Student: The target is a tail completion protein from a prokaryotic dsDNA virus: MDEVTFIIRLLNDNWSNVATNNKAGEAQHRVVPTFIDIRSLEPGKGRRYDADQNAVIVVFEEGSSLTHPTIDKSVRNEEYNFTLHLRVLHQKDWADLTYSRTRLQSLYQIARFIIERNALRPKVYSNGNPAIDYSDDSSNTGTIEDSAELIEITGRSEANDRNKRLLGYKMSVKLNRFGRNV

The starting design is a 64-residue minibinder: MNEDEKIVMREAIRAKALKEAGDKEKAMTVMKKAILRDEVGGYPLLDDSDLKKLLRFYEEEIKS

Predicted structure:
């Protein structure tokens, strides 16, 4: 499974469960975002998803690198860096600005909780439910094939568009895919 | 100029250099990322005239 698809599936497949069980705000502020792979957008059309929709999370792959963390180079690590653009559009009512900020914060908290709960592949959740394994789409039955994934949040910053009244965060996310050279 | 705006401009310059070196496919990829970084970034990194210049450059110089 490619790295962008992995991030989207991780967030999308866990969203409803975490939003229902997470107390990161009142239920009416817990929006379901549209997830967008940056690769599906055309230049010049990148902002059309901001207009008066619920919430949007755009996955932007910044780049990747390959390293060998052991001296004998028997382990390889593919490191991917993403920026997740979390966005809500604040329409014309200045009295609702606090409401839109609350929706943005809820979006961030749910995304953060999903990533933090799944930081290390692949365990059952503490409630006994199986964790979704996205590292191999055909061989996940009871055996780890000398691979592991680590995902972490490395930063957050505001991404407001003052001219278009856009409220947003940028979340920096790192994914490491470890494997053995055979 | 803020840090994100600097990144967009460096990517655009790199894409032009890649096109001049004959690597059209990589030039398209780098320029596409630069334009989309500005569009999805939330903060207006470039004014509308600069964005239109990048779009025109992408369509006329990189894709062609």
């Amino acid at each position: 499974m490619d790295e962008v698809t992995f991030i989207i599936r991780l967030l999308n497949d866990n969203w409803s469960n975490v939003a229902t069980n997470n107390k990161a705000g009142e239920a009416q502020h817990r929006v379901v975002p549209t997830f967008i792979d940056i690769r599906s957008l055309e230049p010049g059309k990148g902002r059309r998803y901001d207009a008066d929709q619920n919430a949007v999370i755009v996955v932007f792959e910044e780049g990747s690198s390959l390293t060998h963390p052991t001296i004998d180079k028997s382990v390889r690590n593919e490191e991917y860096n993403f920026t997740l653009h979390l966005r809500v559009l604040h329409q014309k009512d200045w009295a609702d600005l606090t409401y839109s900020r609350t929706r943005l914060q809820s979006l961030y908290q749910i995304a953060r909780f999903i990533i933090e709960r799944n930081a290390l592949r692949p365990k059952v959740y503490s409630n006994g439910n199986p964790a979704i394994d996205y590292s191999d789409d055909s061989s996940n039955t009871g055996t780890i094939e000398d691979s592991a994934e680590l995902i972490e949040i490395t930063g957050r910053s505001e991404a407001n568009d003052r001219n278009k009244r856009l409220l947003g965060y940028k979340m920096s996310v790192k994914l490491n895919r470890f494997g053995r050279n055979v | 100029m803020n840090e994100d705006e600097k990144i967009v401009m460096r990517e655009a310059i790199r894409a032009k250099a890649l096109k001049e070196a004959g690597d059209k496919e990589k030039a398209m990829t780098v320029m596409k990322k630069a334009i989309l970084r500005d569009e999805v970034g939330g903060y207006p990194l470039l004014d509308d005239s600069d964005l239109k210049k990048l779009l025109r450059f992408y369509e006329e110089e990189i894709k062609s």

Where do they meet?

Tutor: Mostly along the binder's second helix. Its Leu36 and Val40 rest against target Ile38, while binder Lys32, Ile35, Leu55 and Tyr58 gather around target Pro43. Binder Lys33 and Arg37 lie against Phe60 on a target strand. All structures and binding effects here are computed, not measured. Each trial mutates the template, meaning the best binder so far.

Student: Could p.Val40Thr give the binder a tighter hold on the target?

Tutor: No, a looser hold is predicted. Val40, at the end of helix 2, sits against target Ile38, Gly46 and His85. Threonine keeps the branched shape but trades a methyl for a hydroxyl, which may be costly to bury. The variant has no reliable placement on the target, so that remains an inference.

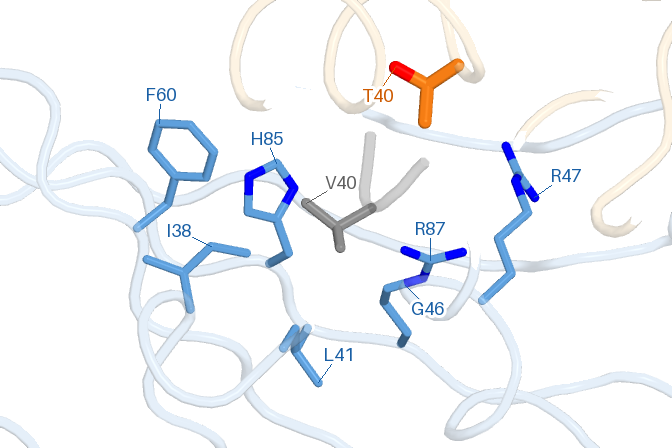
Binder p.Val40Thr overlaid on the template's pose, with the old side chain gray, the new one orange, and target residues including Ile38, Gly46 and His85 blue. The close-ups each come from a single predicted structure, whose polar contacts are dashed; some don't hold up in repeat predictions, and the text doesn't count them.

Student: Would a variant with p.Lys32Arg, p.Leu36Pro and p.Gly41Asp be preferred over the template?

Tutor: No, the template is expected to bind better. Its Lys32 hydrogen-bonds to the backbone of target Arg39, its Leu36 meets target Ile38, Leu41 and Pro43, and its loop Gly41 grazes target His85. Proline could disrupt helix 2, but the new contacts are uncertain and no mutation is isolated.

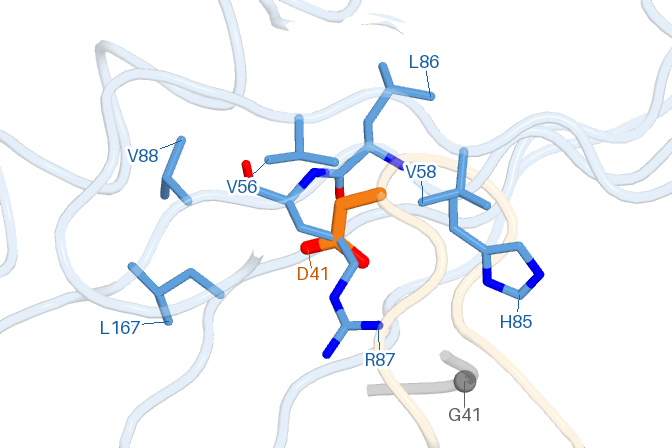
Binder p.Gly41Asp overlaid on the template's pose, near target Val58, His85 and Arg87.

Student: With p.Leu36Phe, p.Val40Thr and p.Gly42Glu, is the binder a weaker or stronger partner?

Tutor: Weaker, by prediction, and without a dependable binding position. Two residues facing target Ile38 change, along with loop Gly42, which only brushes target Arg87, Asp161 and their neighbours. Threonine already fares worse alone, so this says little about the other mutations.

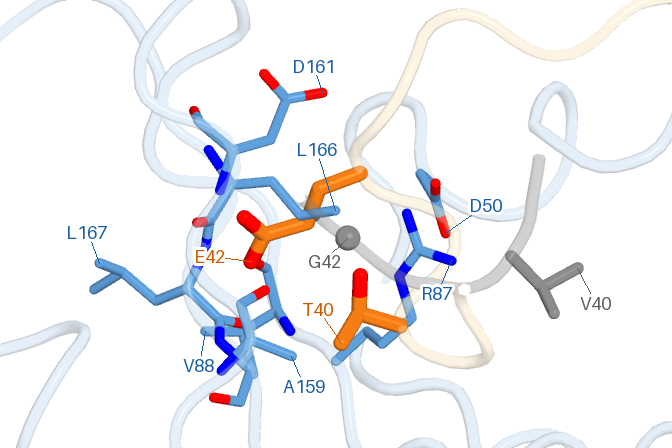
Binder p.Val40Thr and p.Gly42Glu overlaid on the template's pose, near target Arg87, Asp161 and Leu166.

Student: Is this binder improved by p.Glu11Arg, p.Lys33Ile and p.Leu55Ile?

Tutor: It appears not; modelled binding worsens. Binder Glu11, in helix 1, has no lasting target contact. Binder Lys33 hydrogen-bonds to the backbone of target Glu61 and Glu62, which isoleucine's side chain cannot do. Branching could also alter how position 55, in helix 3, fits target Pro43 and Gly44, though the variant's placement is unresolved.

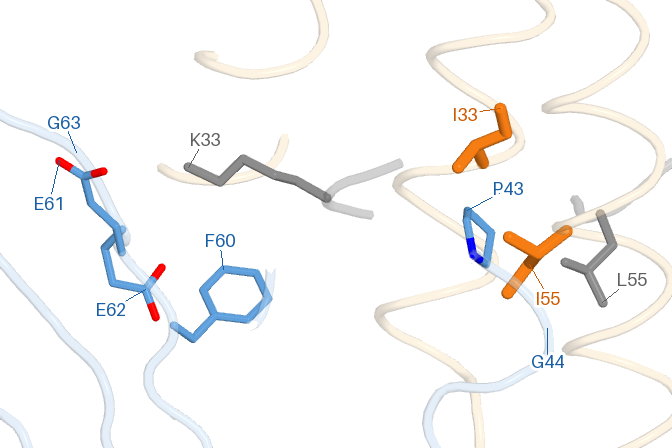
Binder p.Lys33Ile and p.Leu55Ile overlaid on the template's pose, near target Pro43, Phe60 and Glu62.

Student: Do p.Lys32Arg, p.Arg37Gln and p.Tyr58Thr bring about stronger binding than the template's?

Tutor: No, predicted binding weakens. Glutamine lacks the charge for binder Arg37's salt bridge with target Glu62, and threonine offers target Pro43 less surface than binder Tyr58 does. Either could matter, as could the bulkier arginine at 32; no trustworthy pose emerges.

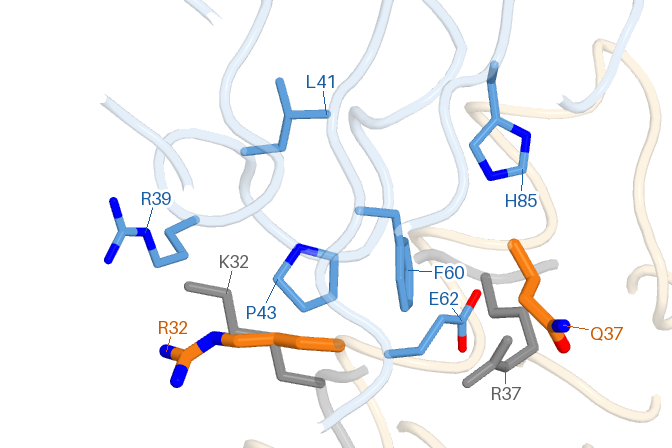
Binder p.Lys32Arg and p.Arg37Gln overlaid on the template's pose, near target Arg39, Pro43 and Glu62.

Student: Could p.Lys33His tighten the hold?

Tutor: No, the computed hold is looser. Lysine can lie along target Phe60 and still reach the neighbouring backbone. Histidine's contacts are uncertain, but being shorter and mostly neutral, it may not manage both jobs.

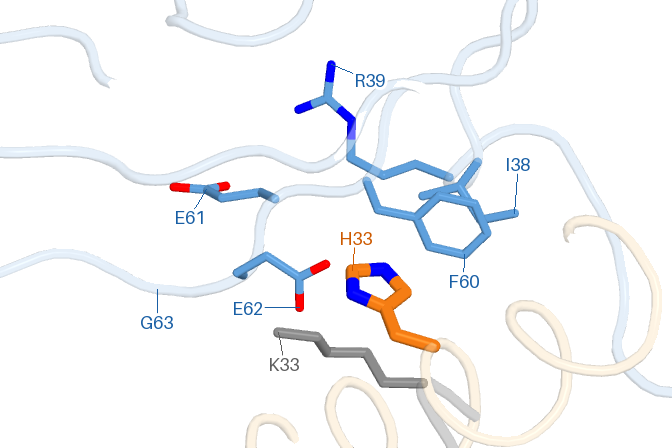
Binder p.Lys33His beside target Phe60, Glu61 and Glu62.

Student: Would the p.Val40Ser variant be preferred for engaging the target?

Tutor: No, the template is predicted to bind better, and the variant finds no clear position. Serine gives up valine's nonpolar bulk beside target Ile38 and His85. Together with threonine's result, this suggests the spot favors a hydrophobic side chain.

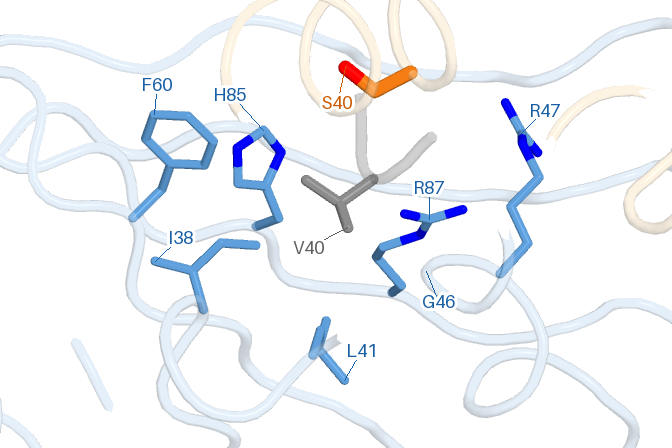
Binder p.Val40Ser overlaid on the template's pose, near target Ile38, Gly46 and His85.

Student: Do p.Val40Phe, p.Gly41Phe and p.Gly42Arg make a weaker or stronger partner?

Tutor: Weaker, the modelling suggests. Three large side chains replace a compact stretch near target His85 and Arg87. Crowding or lost glycine flexibility at the helix exit is plausible, but there is no credible arrangement to inspect.

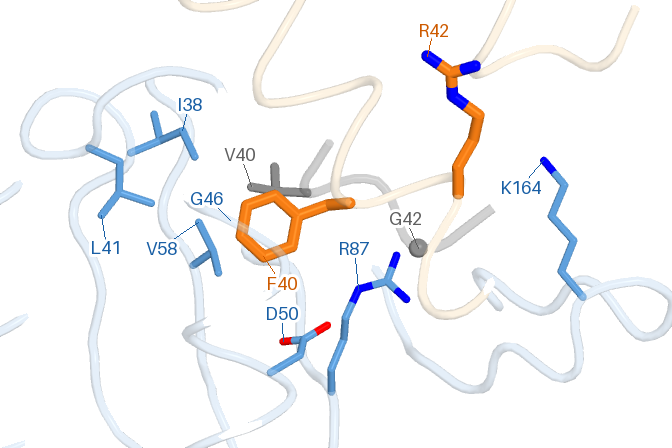
Binder p.Val40Phe and p.Gly42Arg with target Ile38, Asp50 and Arg87.

Student: Is the binder improved by p.Glu11Arg, p.Lys33Tyr and p.Asp38Phe?

Tutor: It appears not; computed binding worsens, and the new contacts are unclear. Binder Glu11 has no regular partner, and binder Asp38 only skims target Arg47. Losing Lys33's bonds to the target backbone is therefore a reasonable suspect, though not isolated here.

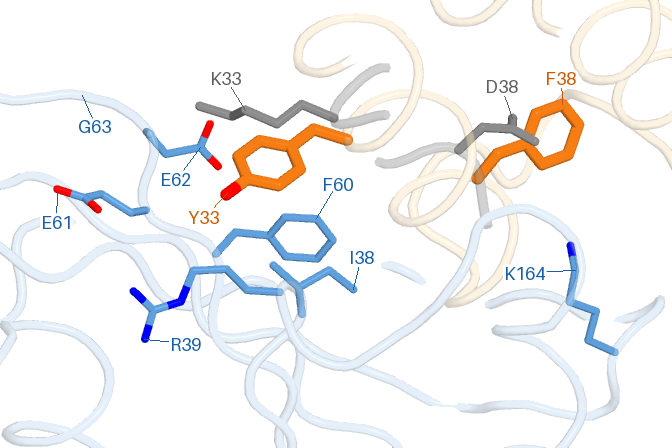
Binder p.Lys33Tyr and p.Asp38Phe with target Phe60, Glu62 and Lys164.

Student: Does combining p.Leu36Ile, p.Tyr43Ile and p.Tyr58Arg bring stronger binding?

Tutor: No, binding is expected to weaken. Tyr43, in the binder's loop, leans on target Arg162 and hydrogen-bonds to it; isoleucine has neither ring nor hydroxyl. The other mutations both alter contacts with target Pro43. With three changes and no settled pose, the cause stays open.

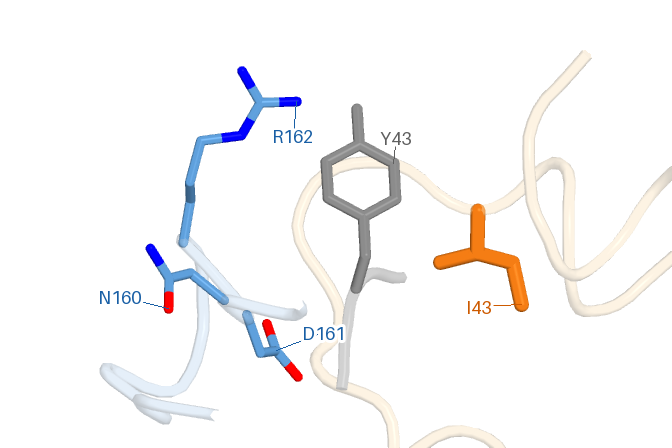
Binder p.Tyr43Ile overlaid on the template's pose, near target Asn160, Asp161 and Arg162.

Student: Could p.Ile35Met give a tighter hold?

Tutor: No, a looser one is predicted. Binder Ile35 nestles against target Pro43, whereas the variant cannot be placed reliably. Both residues are hydrophobic, so isoleucine's stiffer, branched shape may be what matters.

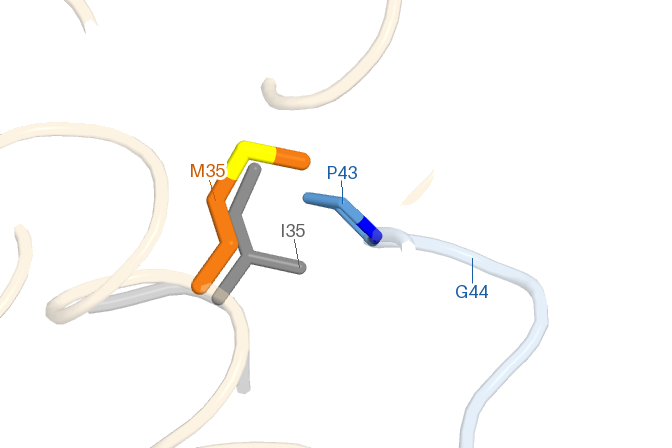
Binder p.Ile35Met beside target Pro43 and Gly44.

Student: Would the p.Leu36Tyr variant be preferred over the template?

Tutor: Yes, it is predicted to bind better, and becomes the template. Tyrosine keeps leucine's contacts with target Ile38 and Pro43, touches target Arg39, and hydrogen-bonds to the backbone of target Arg39 and Leu41. A ring with a polar tip seems to suit this nonpolar patch edged by exposed backbone.

Elsewhere, binder Glu39 gains contact with target Ile38, and binder Val40 with target Tyr49 and Val58. Hydrogen bonds to target Glu61 and Arg47 drop out, as does binder Leu55's contact with target Pro43.

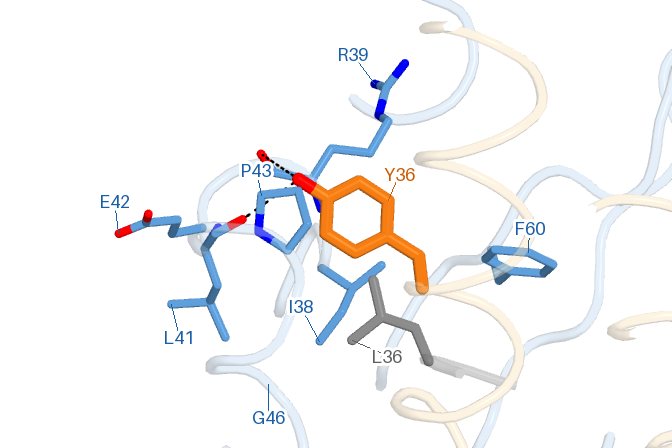
Binder p.Leu36Tyr among target Ile38, Arg39, Leu41 and Pro43.

Student: Is the p.Tyr36Phe variant a weaker or stronger partner?

Tutor: Far weaker, by prediction, with no convincing pose. Phenylalanine keeps the ring and removes only the hydroxyl, which suggests that tyrosine's hydrogen bonding to the target matters greatly. Tyr36 stays.

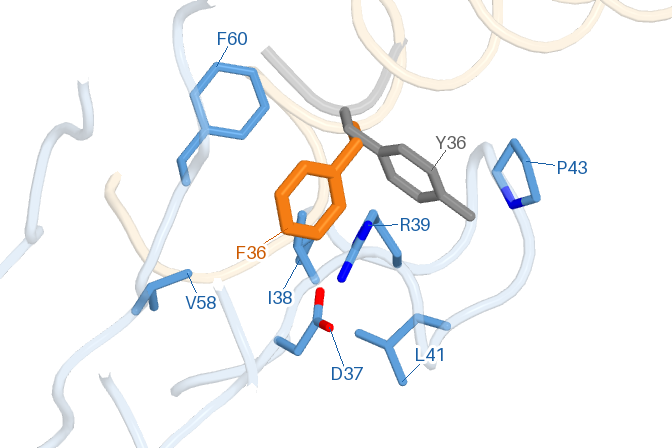
Binder p.Tyr36Phe overlaid on the template's pose, near target Ile38, Arg39 and Leu41.

Student: Is this binder improved by p.Arg37Lys, p.Asp38Leu and p.Gly42Glu?

Tutor: It appears so, by a large predicted margin, and all three enter the template. Binder Lys37 preserves arginine's contact with target Phe60 and salt bridge with target Glu62. Binder Leu38 gives up the salt bridge that Asp38 makes with target Arg47 in the Tyr36 template, and merely grazes target Lys164. Binder Glu42 forms a salt bridge with target Lys170, where glycine has only glancing contacts.

That new charge pair may help, but no mutation can take the credit alone, and the binder also shifts. Its Thr29 and Lys32 gain contacts around target Ile38 and Arg39, its Lys33 leaves target Glu62, and its Tyr36 loses the bond to target Arg39.

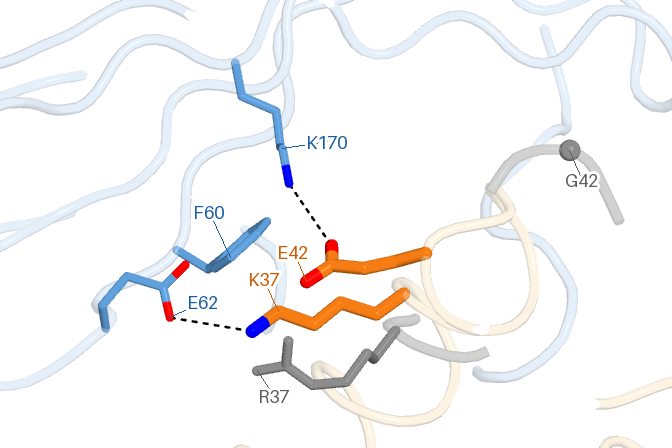
Binder p.Gly42Glu and p.Arg37Lys with target Phe60, Glu62 and Lys170, the previous binder overlaid on the new pose.

Student: Does p.Glu39Asp bring about stronger binding than the template's?

Tutor: No, modelled binding weakens. Glu39, in helix 2, lies against target Gly44 and hydrogen-bonds to the backbone of target Lys45 and Gly46. The shorter aspartate bonds to target Gly46 and Arg47, even adding a salt bridge with the latter. These contacts do not readily explain the loss, though glutamate's reach may fit the loop better.

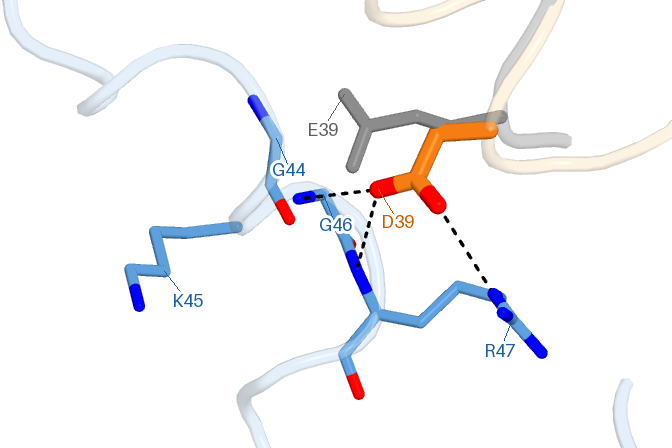
Binder p.Glu39Asp beside target Gly44, Lys45, Gly46 and Arg47.

Student: Which design comes out best overall?

Tutor: The one carrying p.Leu36Tyr, p.Arg37Lys, p.Asp38Leu and p.Gly42Glu. Its interface is confidently modelled, and it is predicted to bind far better than the start: MNEDEKIVMREAIRAKALKEAGDKEKAMTVMKKAIYKLEVGEYPLLDDSDLKKLLRFYEEEIKS

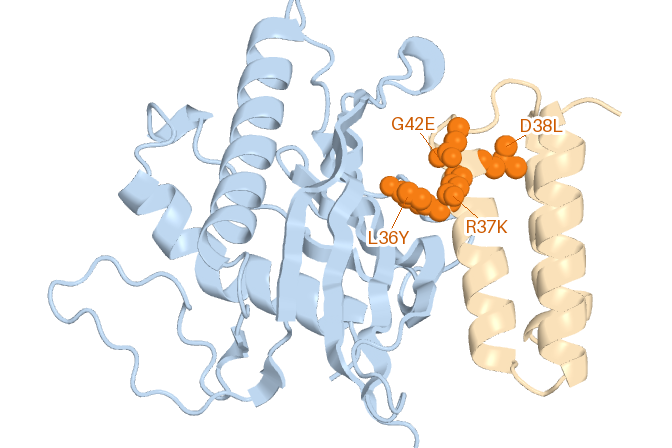
The final complex, with the target pale blue, the binder pale orange, and side chains that differ from the start as orange spheres.

Student: So what does this target want from a binder?

Tutor: The predictions favor a helix with tyrosine at 36. In the final pose, it sits among target Ile38, Leu41, Val58 and Phe60, and its hydrogen bonds now go to target His85 and Arg87. They also favor compact, nonpolar binder Val40 against target His85 and Leu166, and branched binder Ile35 on target Pro43, accompanied by binder Lys32, Leu55 and Tyr58.

Around that core, long polar side chains, binder Lys33 and Glu39, reach the target's backbone. A positive residue at 37 and a negative one at 42 complement target Glu62 and Lys170, though their support comes only from combined mutations. The predictions argue against removing the hydroxyl at 36, small polar residues at 40, methionine at 35, replacing lysine at 33, and shortening glutamate at 39.